The target was a cupin type-1 domain-containing protein from Candidatus Magasanikbacteria. Its site was a largely hydrophobic β-sheet face, including V28, V31, I33, V55, F57 and F110, edged by loops and by the charged R27 and D112. All structures and binding outcomes here were predicted, not measured.

Target sequence: MEDEPFVTTYRFHKDDTKKTRVLESVRVGGVYITRMIIHPKAIVGNVYFKQTNMVFFAQVGQVHATFVQINGGQEKTFQLDPESGIIHIPPNVAFAIKNTQETDSVVVSFSDQPLHDRDDDVSYEVFTS

The starting binder, a 75-residue helical minibinder: HLTEEEREELFRRDTKQAFRKLTQLLEEPNPDLDEIEKVLNEFMELVKDVPGAEELIEFIEAMRKQVEKKKAEQQ

Predicted complex (target, then binder):
């Protein structure tokens, strides 16, 4: 069997299957990087992770991020922009990020496991509207 | 004598461990800024010469600047 060189490790994978946002991801070693381009009024997230740690920050524009501790029921919402610093989302904290602007917002996240399509991520409706 | 696959696995483990240690330190109510800075420096050494790691390098640099700013505020 002949394997091609690993290009996927250094190459963004683009997910533009939804018209509300574009996700661009790459893996560098054991860290997964996802750049989230969130179109006006769109929401990303509505999930929590059982084992994944995620860190993110707003790179462009402003977003409203809501967090729900699924074990304790605590809920907090923050308005985030490029000067707000970095947010750490531990396992079992559900989140949703809404772009409230009329222009694109960009959020960059880093995680220790791949996002999406694993037993680790669990749908959880944070935003109902 | 490490294969390319074995080198890739070590790199994956080392970078994941650095990231996880960073997140653990950030969870503390009064984070140890010196330890965070140490972890960030080790993390940078792992990735500074890796093609395609630009976003991660920028993240580490941004975090180092935030740590420096917070240390200055504590004085």
């Amino acid at each position: 069997m002949e394997d091609e060189p690993f290009v996927t490790t250094y190459r963004f994978h683009k997910d533009d299957t939804k018209k509300t946002r574009v996700l661009e991801s790459v893996r560098v070693g054991g860290v997964y990087i996802t750049r989230m381009i969130i179109h006006p009024k769109a929401i990303v997230g509505n999930v929590y992770f059982k084992q994944t740690n995620m860190v993110f920050f707003a790179q462009v524009g402003q977003v409203h991020a809501t967090f729900v501790q699924i074990n304790g029921g605590q809920e907090k919402t923050f308005q985030l922009d490029p000067e707000s610093g970095i947010i750490h989302i531990p396992p079992n904290v559900a989140f949703a990020i809404k772009n409230t602007q009329e222009t694109d917002s960009v959020v960059v996240s880093f995680s220790d496991q791949p996002l999406h399509d694993r037993d680790d991520d669990v749908s959880y409706e944070v935003f109902t509207s | 004598h490490l294969t390319e696959e074995e080198r890739e696995e070590l790199f994956r483990r080392d970078t994941k461990q650095a990231f996880r240690k960073l997140t653990q330190l950030l969870e503390e109510p009064n984070p140890d800024l010196d330890e965070i800075e140490k972890v960030l420096n080790e993390f940078m050494e792992l990735v500074k010469d890796v093609p395609g790691a630009e976003e991660l390098i920028e993240f580490i640099e941004a975090m180092r600047k935030q740590v420096e700013k917070k240390k200055a505020e504590q004085q």

The binder lay across the site mainly through helices 1 and 3. Each mutant was compared with the baseline, the best design up to that point.

Introducing T15F and G52F greatly impaired predicted binding. Binder T15 had hydrogen-bonded to the backbone of target G30, while G52, in a loop, had grazed target Y10 and V28. The mutant could not be placed reliably, so the lost bond and crowding by either ring were only possible explanations.

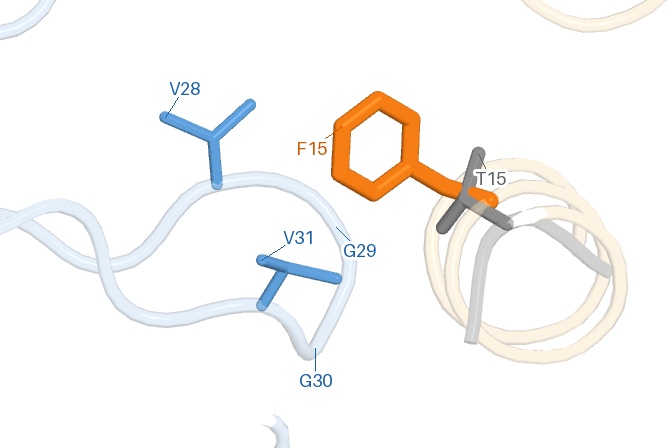
T15F beside target V28, G29, G30 and V31, with the old side chain gray, the new one orange and target residues blue. These views use one predicted model apiece and draw its polar contacts as dashes; a bond that most other predictions lack is treated as absent in the text.

The E8Q/T23F variant showed poorer predicted binding. In helix 1, E8 had made no stable contact, whereas T23 had rested against target N53 and H88. Phenylalanine may have been too bulky there, but again no trustworthy arrangement emerged.

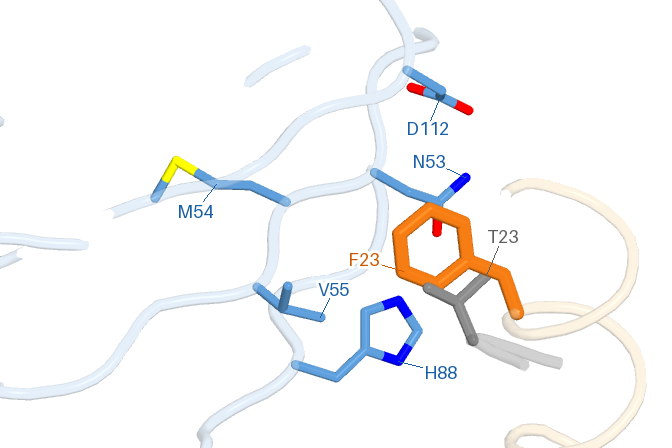
T23F near target N53, V55, H88 and D112.

R12E with E55L made modelled binding stronger. In helix 1, glutamate replaced a like-charge encounter with target R27 by a salt bridge. In helix 3, leucine kept the contact with target I33 and added target F12 and V108, a nonpolar patch suited to it. Either mutation could have helped, and both entered the baseline.

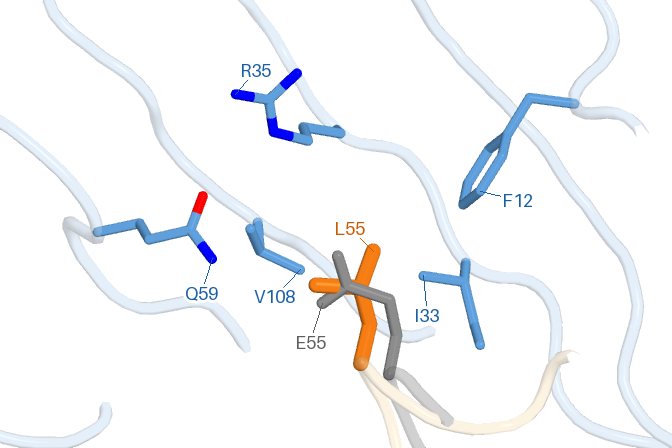
E55L among target F12, I33, R35 and V108.

Taken together, R20T and K21L appeared to disfavor binding in the prediction. Binder R20 had formed a salt bridge with target D112, which the short, neutral threonine scarcely reached. Position 21 made no lasting contact in either form, so the lost bridge was the likelier cause.

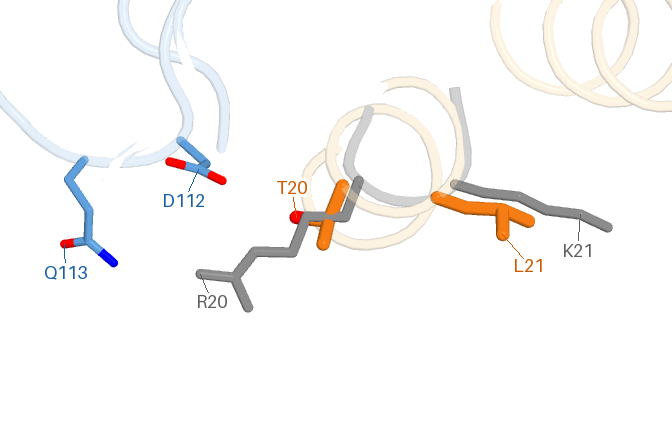
R20T and K21L with target D112 and Q113.

Bearing L55M and Q66Y, the binder was predicted to bind less strongly. Methionine kept target F12 and I33 but lost V108, and tyrosine gave up glutamine's faint contact with the target's S84–I86 loop. Binder F43 also left target V31. Looser packing at either mutated position could have been responsible.

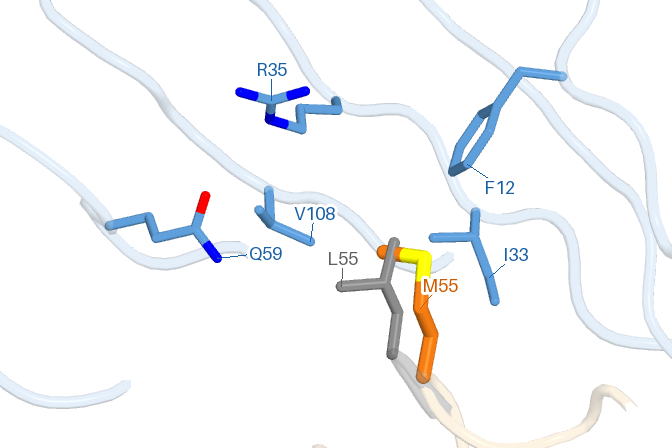
L55M with target F12, I33, R35 and V108.

Relative to the baseline, F19K with R20N was expected to bind far worse. Binder F19 had nestled among target V31, V55, F110, S111 and D112. No dependable complex was obtained, but a charge in that largely nonpolar seat was plausibly costly, on top of removing R20's salt bridge.

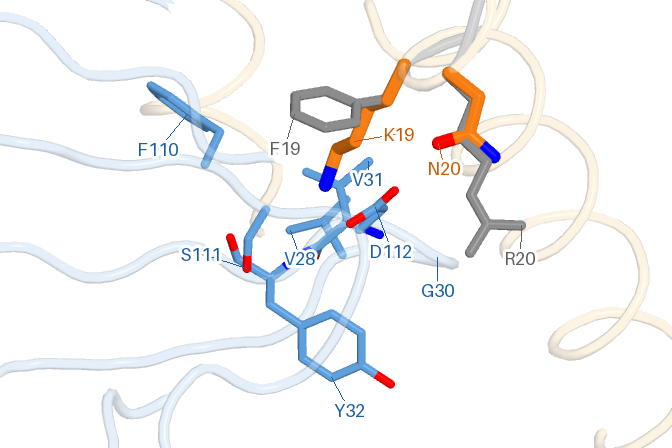
F19K and R20N laid onto the earlier design's pose, near target V31, F110 and D112.

P51E and A62I greatly improved predicted binding. Binder A62, in helix 3, had made no consistent contact, but isoleucine reached target F57, G85 and I86. In the loop, glutamate only brushed target V7, T8 and Y10, where proline had leaned on Y10. The added hydrophobic contact seemed the better explanation, though the mutations were not separated. Both were carried into the baseline.

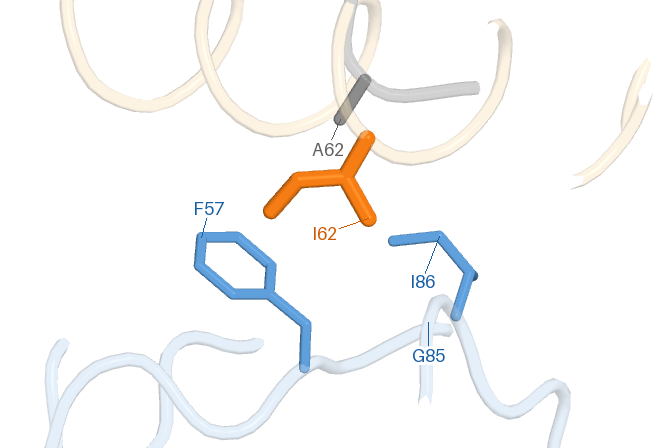
A62I against target F57, G85 and I86.

The E12S/L26A variant showed essentially unchanged computed binding, and the baseline stood. Serine still touched target G29 but gave up the salt bridge to R27, while alanine lost leucine's contact with target H88. Neither interaction seemed essential.

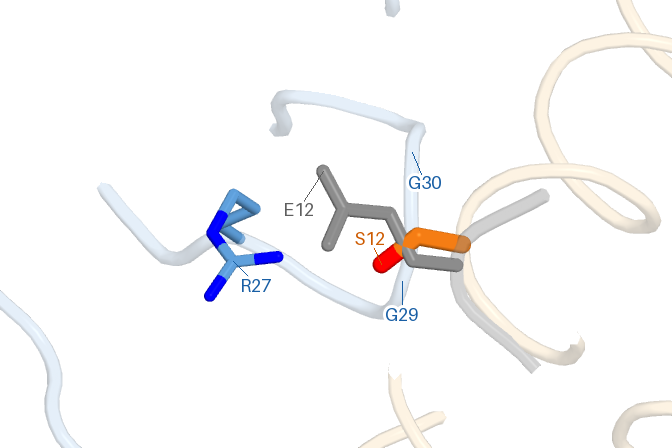
E12S beside target R27, G29 and G30.

E51L with F59I made predicted binding much weaker. Binder F59, in helix 3, had lain against target V55, I86 and F110. Isoleucine kept F110 but exchanged the others for F57 and V108, and binder I62 lost target G85. L51 gained a firmer contact with target V7. I suspected that the smaller, branched residue at 59 filled the ring's space poorly.

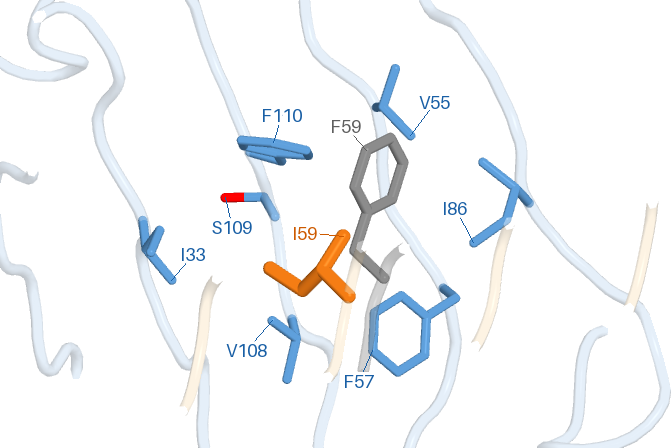
F59I among target V55, F57, I86, V108 and F110.

As a pair, E4D and Q66Y appeared to disfavor modelled binding. The shorter aspartate lost binder E4's hydrogen bond to target T8. In this baseline, Q66 lay against target G85 and I86 and hydrogen-bonded to the I86 backbone, all of which tyrosine forfeited. Q66Y had now featured in two weaker mutants, though never alone.

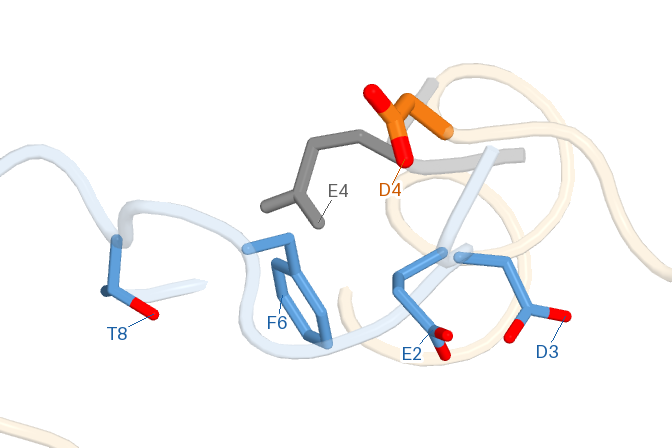
E4D near target D3, F6 and T8.

With E4Y and I62E, the binder was predicted to bind far less strongly. Tyrosine traded the hydrogen bond to target T8 for contact with F6. Glutamate left the patch at target F57, G85 and I86 and merely skimmed P82, as might be expected of a charge offered a greasy surface. Binder E12's salt bridge also disappeared.

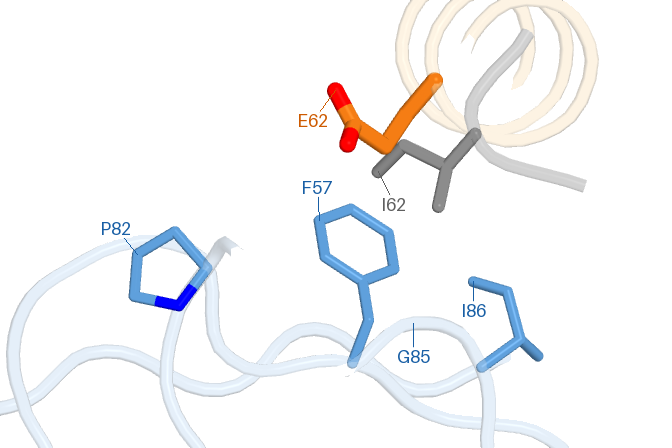
I62E with target F57, P82, G85 and I86.

Against the baseline, F11M with E12K was computed to bind about the same, and was not kept. Methionine made only light contacts where binder F11 had covered target V28 and G29. Lysine could not pair with target R27, but binder E8 took over the salt bridge and A53 reached target V28, perhaps compensating.

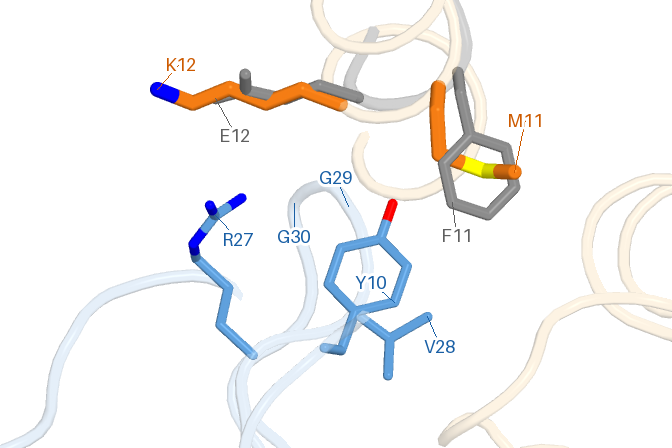
E12K and F11M beside target Y10, R27, V28 and G29.

Introducing F11V and K16I severely impaired predicted binding. Valine lost target V28 and hardly reached G29, while isoleucine at 16 kept lysine's contact with target G30. Since methionine had been tolerated at 11, valine may have been too short, or two β-branched residues may have strained helix 1. The contacts alone did not explain so large a drop.

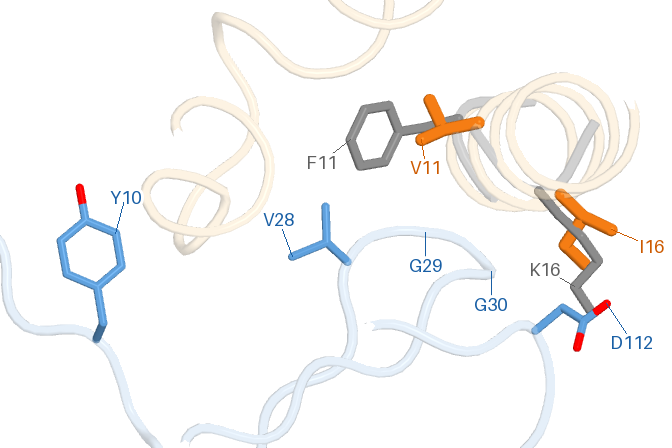
F11V and K16I near target V28, G29, G30 and D112.

The L55I/F59S variant showed much poorer modelled binding. Isoleucine retained target F12 and I33 but lost R35 and V108. Serine sat by target F57 and F110, leaving V55 and I86, and binder L56 lost target V31. Helix 3 had probably surrendered too much hydrophobic contact.

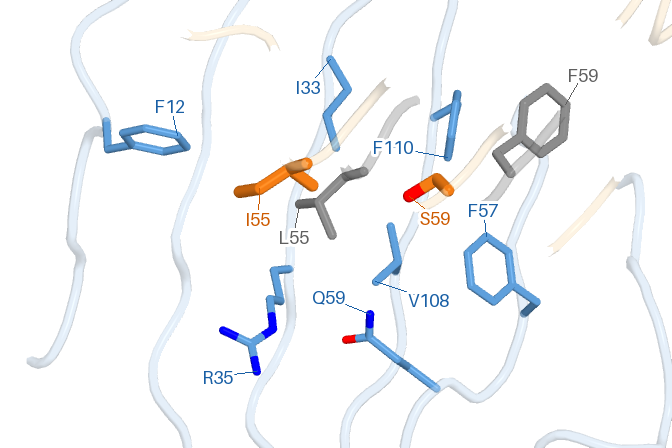
L55I and F59S with target F12, I33, F57, V108 and F110.

L55E and I62A, both returns to starting residues, made predicted binding far weaker. Glutamate gained a salt bridge with target R35 but lost F12 and V108. Alanine no longer engaged the target, and binder Q66 lost its hydrogen bond. The new ion pair apparently could not replace the nonpolar packing, which supported crediting L55 and I62, jointly, for the earlier gains.

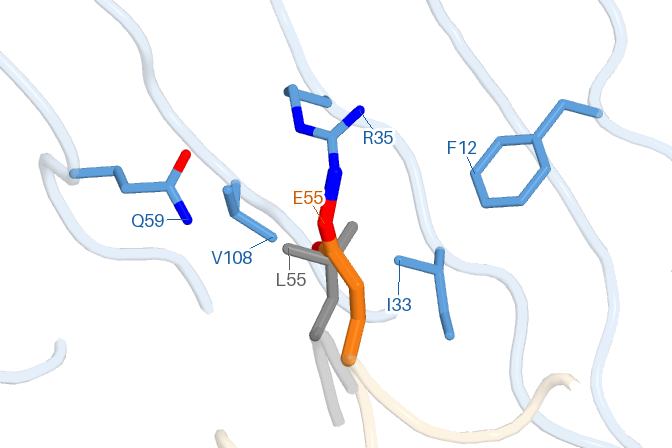
L55E among target F12, I33, R35 and V108.

In combination, E12T and F59I appeared to disfavor binding strongly in the prediction. Threonine lost the bridge to target R27, while isoleucine again left target V55 and I86, and binder L56 lost target V31. Because serine and lysine had been tolerated at 12, F59I was the likelier cause.

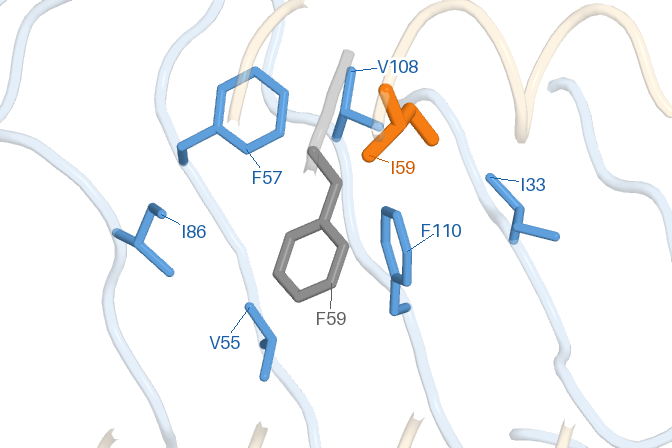
F59I with target V55, F57, I86 and F110.

The best design overall carried R12E, P51E, E55L and A62I. It was predicted to bind far better than the start, with a confidently modelled interface.

Final sequence: HLTEEEREELFERDTKQAFRKLTQLLEEPNPDLDEIEKVLNEFMELVKDVEGAELLIEFIEIMRKQVEKKKAEQQ

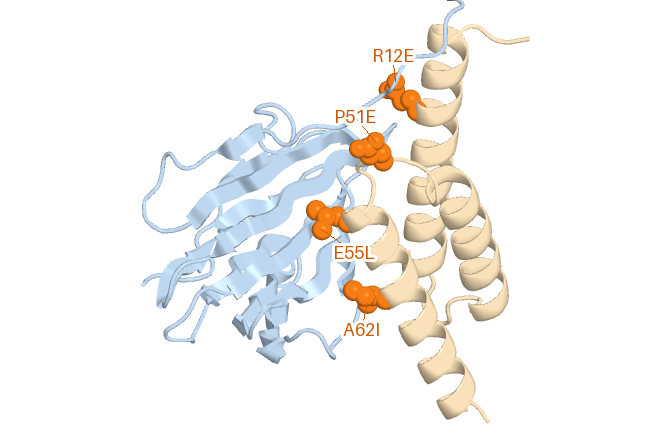
The final complex, with the target pale blue, the binder pale orange and side chains that differ from the start as orange spheres.

Although mutations always came in pairs, the predictions favored a binder that covered the target's sheet with well-fitting hydrophobic side chains. In helix 3, that meant leucine at 55 against target F12, I33 and V108, phenylalanine at 59 against target V55, I86 and F110, and isoleucine at 62 against target F57, G85 and I86. In helix 1, it meant phenylalanine at 19 by target V31 and F110, and a large nonpolar residue at 11 near target G29.

Around that core, the predictions favored R20 paired with target D112 and, more tentatively, T15 and Q66 hydrogen-bonded to target backbone, E4 to target T8, and threonine at 23. Position 12 was comparatively forgiving, and L26 seemed dispensable. The changes to avoid were charges at binder positions 19, 55 and 62, smaller residues at 59 or 62, and aromatic rings in place of the polar residues at the rim.